# Editing a nanobody against a bacterial dihydrofolate reductase

The target was a dihydrofolate reductase from the Bacteroidota/Chlorobiota group, an enzyme that reduces dihydrofolate to tetrahydrofolate. The binder was a 118-residue nanobody. Every structure and outcome described here was computed, and none was measured.

Target sequence: MTSLVVAVAENNIIGIQGKLPWRLSDDLKFFKHLTENHVLIMGRKTFESLPKKLPNRVHIIVTRNRKYNLDDDDCFVVSCLDEALDFSKTFFGKQAFVIGGGEIYQQALEKKIVDKIYMTRVKAKPEGDTFFMNTNWDNWQEKSRTSFFKGEKNEFDFDIVELIKK

Starting nanobody: QVQLQESGGGLVQAGGSLRLSCAASAASLSNYYFGWYRQAPGKERAAAAAALGEDQENAADSVKGRFTISRDNAKNTVYLQMNSLKPEDTAVYYCAAYRLKGSSTFYWGQGTQVTVSS

Predicted starting complex, target first:
């Protein structure tokens, strides 16, 4: 099973200068719980935006830079999304989560290999430079929605929406 | 650079066994993950079994208990033992290797056909 995980603002912003344009502690907690003991698939820029690798997870980093390498037992570098998907399938009993950036999201949706989407709908219109690309949602249905509210832990209201193929 | 060549495919009756071989040229096996993948007509390629370095092999649920991956470092060869074969195991089988350290590279064999008849 391959899932896509994304947090997107009302103006389709997902990032600014390689970082999230918000702090949503409950969204981060959801993400860490969802992906623990599983496989993360991401582009190089997304990996480099992490303050450190997330423990108890396999990291598969997609880059065309053949000189990019990592000396870490839980991090693997591949040259394209197809290689990432093929390699992720060898971790039997684990799910794969596509976690960005924008180009990797686009490729995953275009290849129609995503079985489920966990979408955090952030109720804000922040400034940003990275957008979630437009996609055809007619074939997706909302399975669940959980609402979270602005407060000490969360800068904005947001919903976590689980989308499955119709 | 690693070149992978599969052999041992063919026609077998349901309930039978085959052993696939994957000869690796010009490389030591110790720095690689190995996997066997299969692709049935009109389907996407899927992983069947994998071995992580010299660690224990693992297999997909659909073939668990029937398929076993192994290696012979002296012959630079990886094997897939397939027992209790079913018609749904009919596919092209590919050997693949991923280098663990240095320049990370994913290598594929050419594939070998396995056909399981009733």
């Amino acid at each position: 099973m391959t899932s896509l995980v994304v947090a997107v603002a009302e103006n389709n912003i997902i990032g600014i200068q390689g970082k999230l344009p918000w702090r949503l502690s409950d969204d981060l907690k959801f993400f860490k719980h969802l992906t623990e003991n599983h496989v993360l698939i991401m582009g190089r820029k997304t990996f480099e935006s992490l303050p450190k690798k997330l423990p108890n997870r396999v990291h598969i980093i997609v880059t065309r830079n053949r000189k990019y390498n990592l000396d870490d037992d839980d991090c693997f570098v591949v040259s394209c999304l197809d290689e990432a998907l093929d390699f992720s399938k060898t971790f039997f009993g684990k799910q794969a989560f596509v976690i960005g950036g924008g180009e990797i999201y686009q490729q995953a949706l275009e290849k129609k290999i995503v079985d489920k989407i966990y979408m955090t709908r952030v109720k804000a219109k922040p400034e940003g430079d990275t957008f979630f690309m437009n996609t055809n949602w007619d074939n997706w249905q909302e399975k669940s929605r959980t609402s979270f509210f602005k407060g000490e832990k969360n800068e904005f209201d947001f919903d976590i929406v689980e989308l499955i193929k119709k | 650079q690693v070149q992978l060549q599969e052999s041992g495919g063919g026609l077998v009756q349901a309930g039978g066994s085959l052993r696939l071989s994957c000869a690796a040229s010009a490389a030591s096996l110790s720095n690689y993950y190995f996997g066997w993948y299969r692709q049935a007509p009109g389907k996407e390629r899927a992983a069947a079994a994998a071995a992580l370095g010299e660690d224990q092999e693992n297999a997909a649920d659909s073939v668990k208990g029937r398929f076993t991956i192994s290696r012979d470092n002296a012959k630079n060869t990886v094997y897939l033992q397939m027992n209790s074969l079913k018609p749904e195991d009919t596919a092209v089988y590919y050997c693949a290797a991923y280098r663990l350290k240095g320049s990370s590279t994913f290598y594929w064999g050419q594939g070998t056909q396995v056909t399981v008849s009733s």

Residues are numbered sequentially along each chain, without an antibody numbering scheme. The site on the target comprised a strand (Phe76 to Val78), a helix bearing Glu83, Asp86, Phe87, Lys89 and Thr90, and loops carrying Arg66, Asp71, Asp73, Ser79, Phe91 and Phe92. In the starting model, the nanobody's framework lay against the helix, with its Arg45 forming a salt bridge to target Asp86, while CDR3 reached the strand. All edits were made to the nanobody, each step starting from, and being compared with, the best design so far.

## Step 1: p.Tyr33Ile and p.Gly102His

Tyr33 in CDR1 packed against target Phe76 and Phe87, while Gly102 in CDR3 grazed target Asn69. The pair was predicted to be neutral and was not kept. Isoleucine reached the same rings, and histidine only brushed target Tyr68 and Asn69, so little had apparently changed.

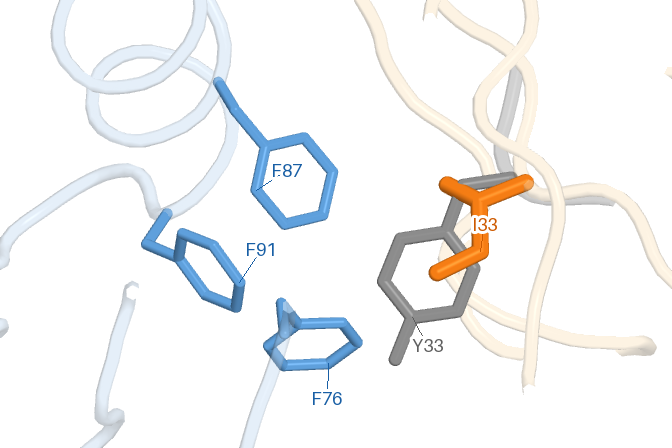
p.Tyr33Ile beside target Phe76, Phe87 and Phe91, with the old side chain in gray, the new in orange and target residues in blue. Here and below, any dashes link polar atoms that lie close in one sampled model; a bond that most other predictions lack is treated as absent in the text.

## Step 2: p.Asn58His and p.Phe106Val

Asn58 in CDR2 rested on target Phe92, and Phe106 in CDR3 on target Glu83 and Phe87. These edits were predicted to be strongly deleterious and were discarded. No reliable binding arrangement emerged. Valine may have been too short to reach the helix, or histidine too bulky.

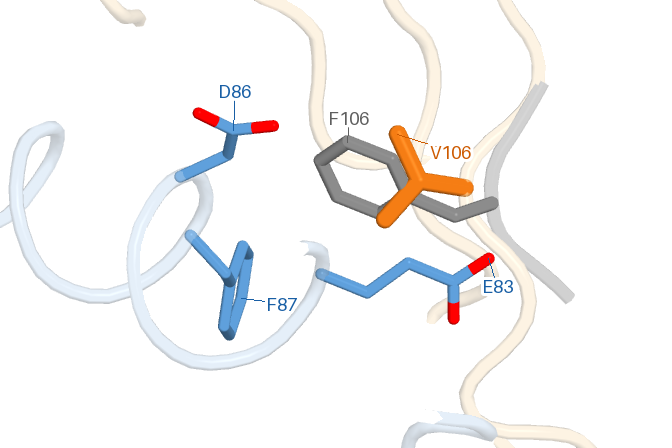
p.Phe106Val laid onto the earlier design's pose, with target Glu83, Asp86 and Phe87.

## Step 3: p.Phe106Leu

Phe106, against target Glu83 and Phe87, was now changed alone. The prediction was neutral, and the starting design remained the best so far. Leucine kept both contacts, suggesting that an aromatic ring was dispensable here.

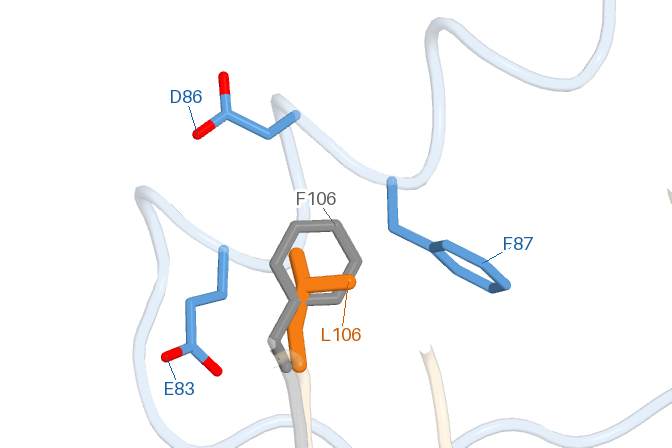
p.Phe106Leu with target Glu83, Asp86 and Phe87.

## Step 4: p.Tyr98Leu and p.Ser103Gly

In CDR3, Tyr98 packed on target Phe76 and Phe87 and hydrogen-bonded to the backbone of target Val77; Ser103 skimmed target Arg66. Predicted to be beneficial, both edits were carried forward. Leucine gave up the hydrogen bond and settled against target Val78 and Phe87, while glycine lay lightly by Val77. A compact hydrophobic side chain, a more flexible loop, or both may have improved the fit.

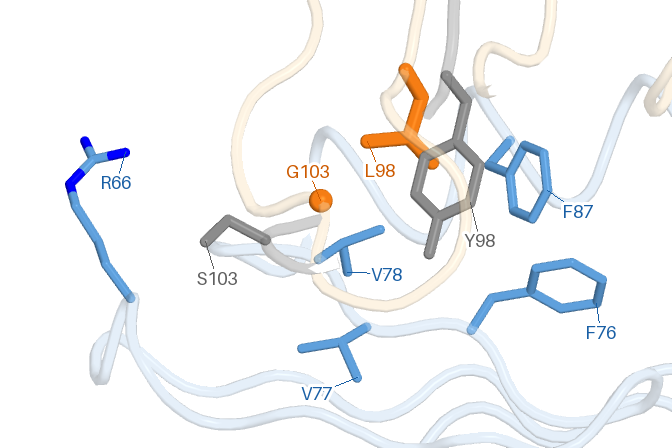
p.Tyr98Leu and p.Ser103Gly with target Arg66, Phe76, Val77, Val78 and Phe87.

## Step 5: p.Lys101Gln, p.Gly103Asn and p.Phe106Arg

Lys101 formed salt bridges with target Asp71 and Asp73, and Gly103 was at the edge of target Val77. Phe106 packed on target Glu83, Asp86 and Phe87, its backbone hydrogen-bonding to Glu83. The combination was rejected, being predicted to be severely deleterious. The complex could not be modelled with confidence. Lost charge pairing and a new charge beside Phe87 were both plausible causes.

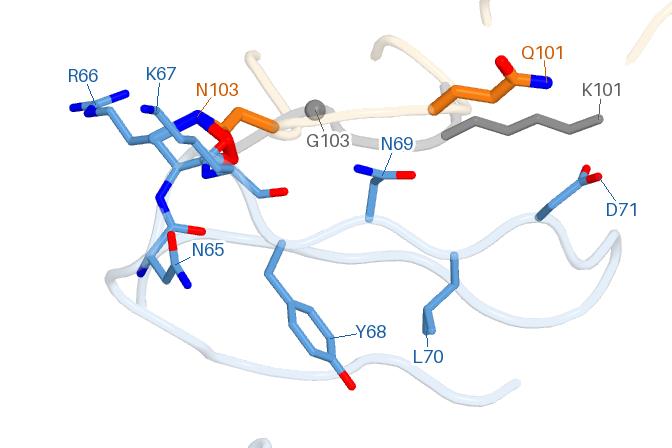
p.Gly103Asn and p.Lys101Gln with target residues Asn65 through Asp71.

## Step 6: p.Ala59Lys

Ala59 in CDR2 made only glancing contact with target Phe92. Lysine here was predicted to be deleterious and was not retained. It found no steady partner, although nanobody Ser104 gained packing on target Val77. These contacts did not explain the decline.

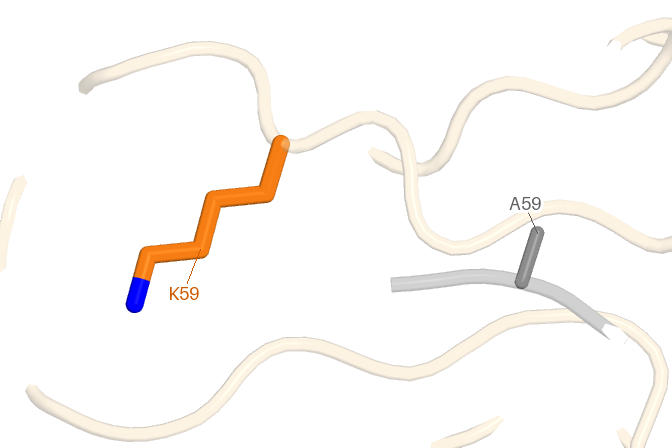
p.Ala59Lys, with the old binder laid onto the new pose and no target residue close enough to draw.

## Step 7: p.Ala50Gly, p.Leu98Phe and p.Thr105Val

Ala50 in CDR2 packed on target Thr90, and Leu98 on target Val78 and Phe87. Thr105 in CDR3 lightly touched target Arg66, Ser79 and Glu83. A strongly deleterious effect was predicted, and the edits were dropped. With no dependable pose, the cause remained open: the set removed a packing methyl group, enlarged residue 98 and took a hydroxyl from polar surroundings.

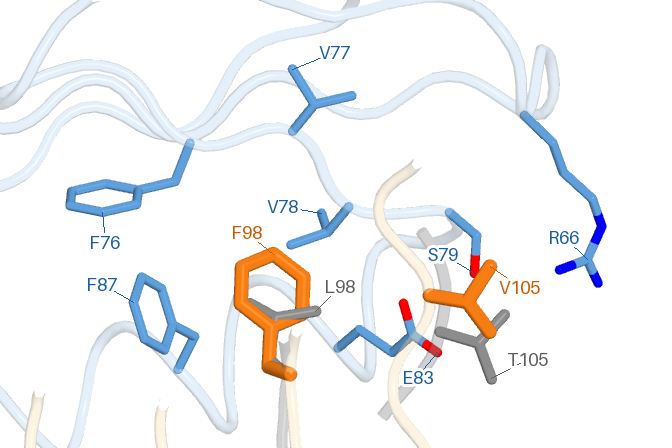
p.Leu98Phe and p.Thr105Val with target Arg66, Phe76 to Ser79, Glu83 and Phe87.

## Step 8: p.Asn58Ile and p.Ser104Met

Asn58 lay on target Phe92. Ser104 in CDR3 packed on target Arg66 and shared a backbone-to-backbone hydrogen bond with target Ser79. This pair was predicted to be markedly deleterious and was set aside. Isoleucine still reached Phe92, but residue 104 lost its hydrogen bond and only grazed target Arg66, Val77 and Glu83. The long methionine may have displaced the loop, though isoleucine could have contributed.

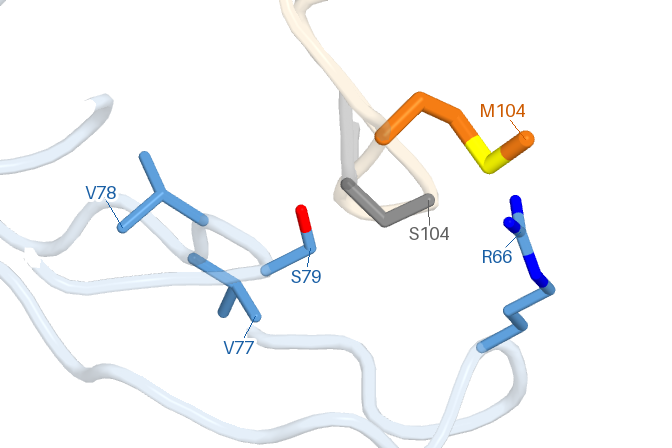
p.Ser104Met with target Arg66, Val77, Val78 and Ser79.

## Step 9: p.Phe106Leu

The edit from step 3 recurred, now alongside Leu98 and Gly103, where Phe106 packed on target Glu83, Asp86 and Phe87. This time it was predicted to be strongly beneficial, and it entered the best design so far. Leucine retained only the packing and backbone hydrogen bond with Glu83. Its neighbour Thr105, however, gained hydrogen bonds to target Ser79 and Glu83 and packing on Arg66. The smaller side chain probably let the altered loop sit closer, illustrating how an edit's value can depend on earlier edits.

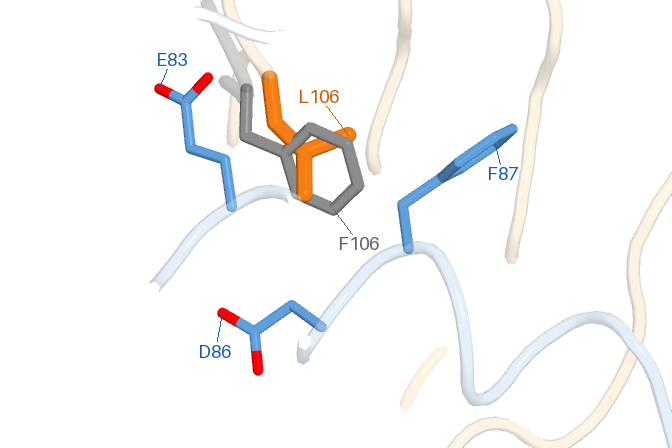
p.Phe106Leu with target Glu83, Asp86 and Phe87.

## Step 10: p.Asn58Ser

Asn58 still packed on target Phe92. Serine was predicted to be neutral and was not adopted at this step. It preserved the contact, which evidently did not require the amide group.

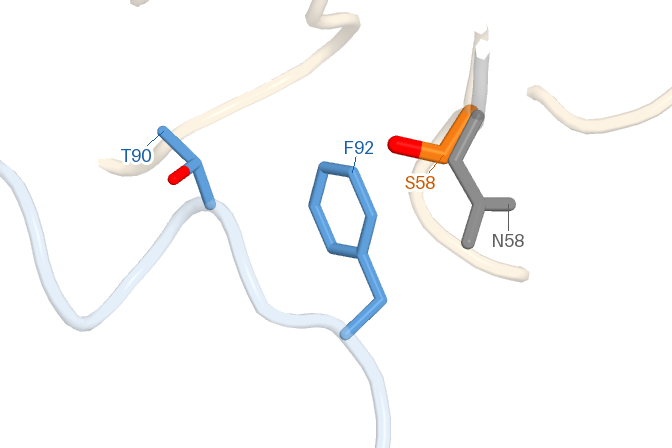
p.Asn58Ser with target Thr90 and Phe92.

## Step 11: p.Asn58Phe and p.Leu98Phe

Asn58 met target Phe92, while Leu98 nestled among target Phe76, Val78 and Phe87. The two phenylalanines were predicted to be severely deleterious, and neither was kept. No trustworthy pose was obtained. Either ring might have crowded the interface, although the starting design had accommodated tyrosine at position 98.

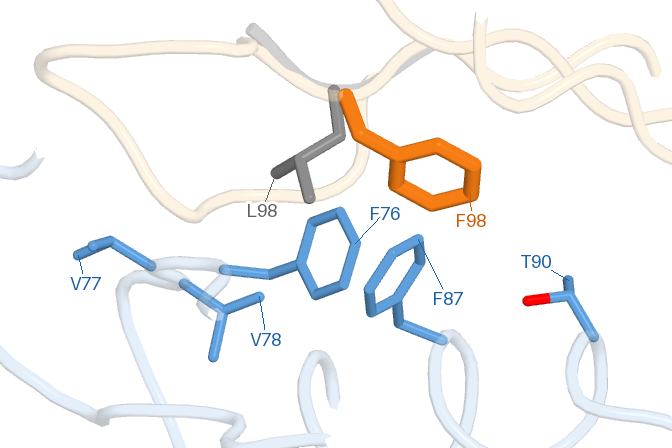
p.Leu98Phe laid onto the earlier design's pose, with target Phe76 to Val78, Phe87 and Thr90.

## Step 12: p.Leu52Arg and p.Ser104Gly

Leu52 in CDR2 packed on target Phe76, and Ser104 made its backbone hydrogen bond with target Ser79. The net effect was predicted to be neutral, leaving the best design so far unchanged. Arginine kept Phe76 and hydrogen-bonded to the backbone of target Asp73, while nanobody Tyr33 gained packing on target Phe76 and Phe91. Glycine lost the Ser79 bond, and a backbone bond to target Leu70 shifted from nanobody Gly102 to Lys101. Gains and losses may have cancelled.

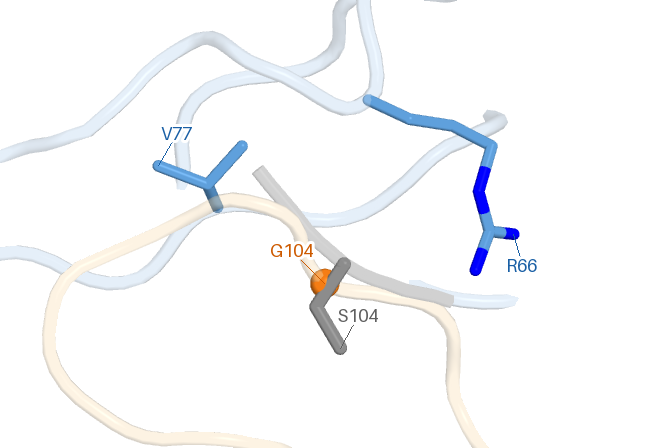
p.Ser104Gly with target Arg66 and Val77.

## Step 13: p.Leu98Glu, p.Arg99Pro and p.Thr105Ala

Leu98 packed on target Phe76, Val78 and Phe87, and Arg99 hydrogen-bonded to the backbone of target Arg66. Thr105 packed on Arg66 and bonded to target Ser79 and Glu83. These CDR3 edits were predicted to be strongly deleterious and were abandoned. The complex could not be placed confidently. A charge in a hydrophobic patch, a constrained backbone and a missing hydroxyl could each have been responsible.

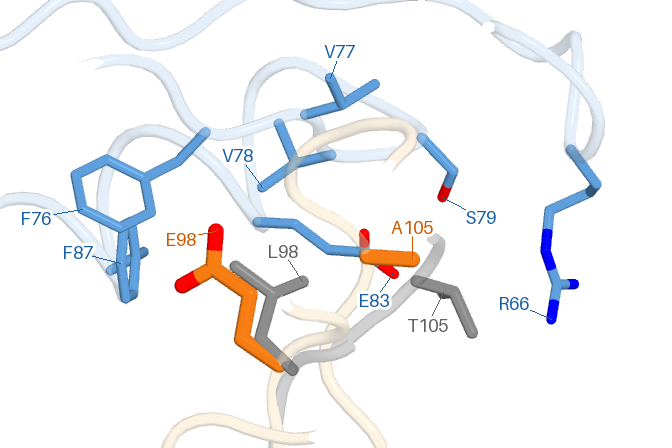
p.Leu98Glu and p.Thr105Ala laid onto the earlier design's pose, with target Arg66, Phe76 to Ser79, Glu83 and Phe87.

## Step 14: p.Leu52Arg, p.Gly53Ser and p.Asn58Ser

In CDR2, Leu52 touched target Phe76, Gly53 had no steady partner, and Asn58 touched target Phe92. Together the edits were predicted to be beneficial, and all were carried forward. Arginine packed on target Phe76 and Asp73, forming a salt bridge and a hydrogen bond to the backbone of the latter. Nanobody Tyr33 again gained target Phe76 and Phe91, Ser58 kept Phe92, and Ser53 made no lasting contact. Arginine suits an acidic loop beside an aromatic ring, making it a plausible contributor, but it was never tested alone.

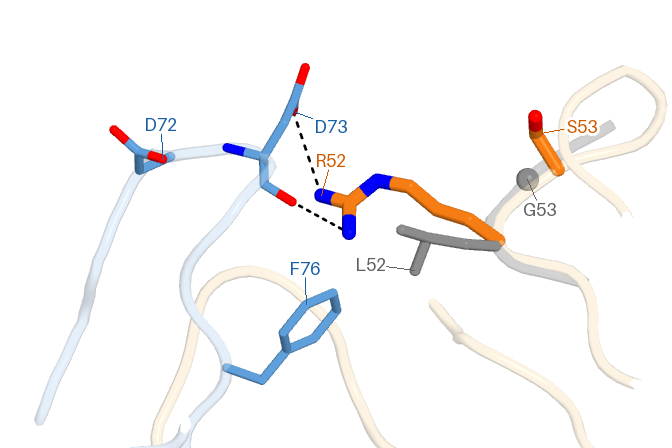
p.Leu52Arg and p.Gly53Ser with target Asp72, Asp73 and Phe76.

## Step 15: p.Ala59Pro

Ala59 lay at the fringe of target Phe92. Proline was predicted to be deleterious and was discarded. The faint contact persisted, so the contacts offered no explanation. Since lysine had also fared poorly, alanine may have suited the nanobody's own local structure.

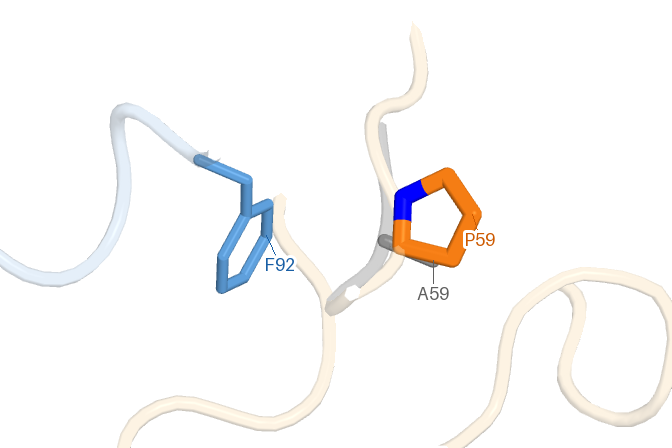
p.Ala59Pro with target Phe92.

## Step 16: p.Arg52Phe and p.Leu100Phe

Arg52 engaged target Asp73 and Phe76, and Leu100 in CDR3 also packed on Phe76. A strongly deleterious outcome was predicted, and the pair was rejected. Phe100 kept its partner, but Phe52 lay against target Thr90 and Phe91, without the Asp73 bonds. Nanobody Tyr33 lost target Phe76 and Phe91, and Ser104 lost its Ser79 bond. A new backbone bond from Gly102 to target Asn69 apparently could not offset this rearrangement.

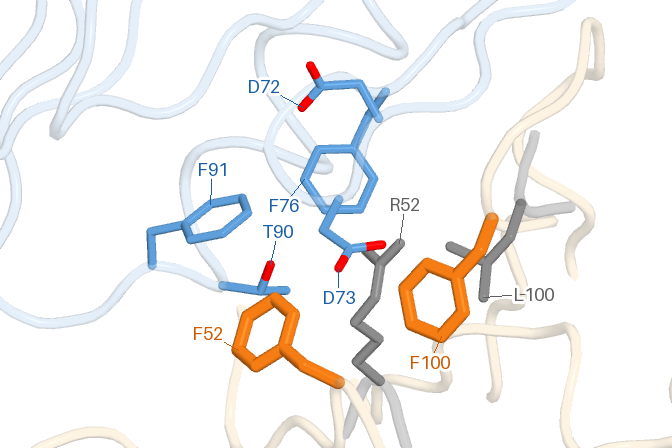
p.Arg52Phe and p.Leu100Phe with target Asp72, Asp73, Phe76, Thr90 and Phe91.

## The resulting design

The best design overall came from step 14 and carried p.Leu52Arg, p.Gly53Ser, p.Asn58Ser, p.Tyr98Leu, p.Ser103Gly and p.Phe106Leu. It was predicted to be far better than the start, with a confidently modelled interface.

Final nanobody: QVQLQESGGGLVQAGGSLRLSCAASAASLSNYYFGWYRQAPGKERAAAAAARSEDQESAADSVKGRFTISRDNAKNTVYLQMNSLKPEDTAVYYCAALRLKGGSTLYWGQGTQVTVSS

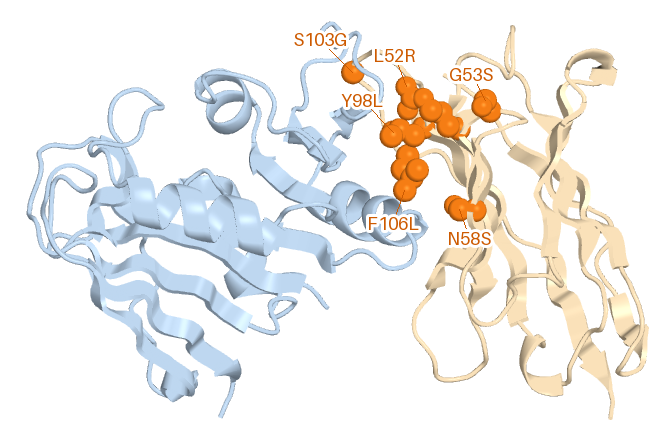
The whole final complex, with the target in pale blue, the binder in pale orange and side chains differing from the start as orange spheres.

## What this target asks of a binder

The predictions favored hydrophobic cover for target Phe76, Val78 and Phe87, supplied by nanobody Tyr33, Leu98 and Leu100, with polar partners around it. Nanobody Arg52 paired with target Asp73, and Lys101 lay against Asp71. In CDR3, Gly103 and Ser104 made backbone bonds to target Tyr68 and Ser79, while Thr105 and Tyr107 bonded to target Glu83 and Arg66, respectively. Leucine was preferred to phenylalanine at position 106 once Leu98 and Gly103 were present.

The unedited framework held the helix, with Tyr37, Arg45 and Trp108 at target Asp86. Small nanobody residues (Ala47, Ala50, Ser58 and Ala60) lay against target Thr90 or Phe92.

The predictions disfavored lysine or proline at nanobody position 59. They also disfavored designs with larger residues at 58 or 104, phenylalanine at 52, 98 or 100, glutamate at 98, valine or arginine at 106, or no hydroxyl at 105, although these edits were only tested in combination.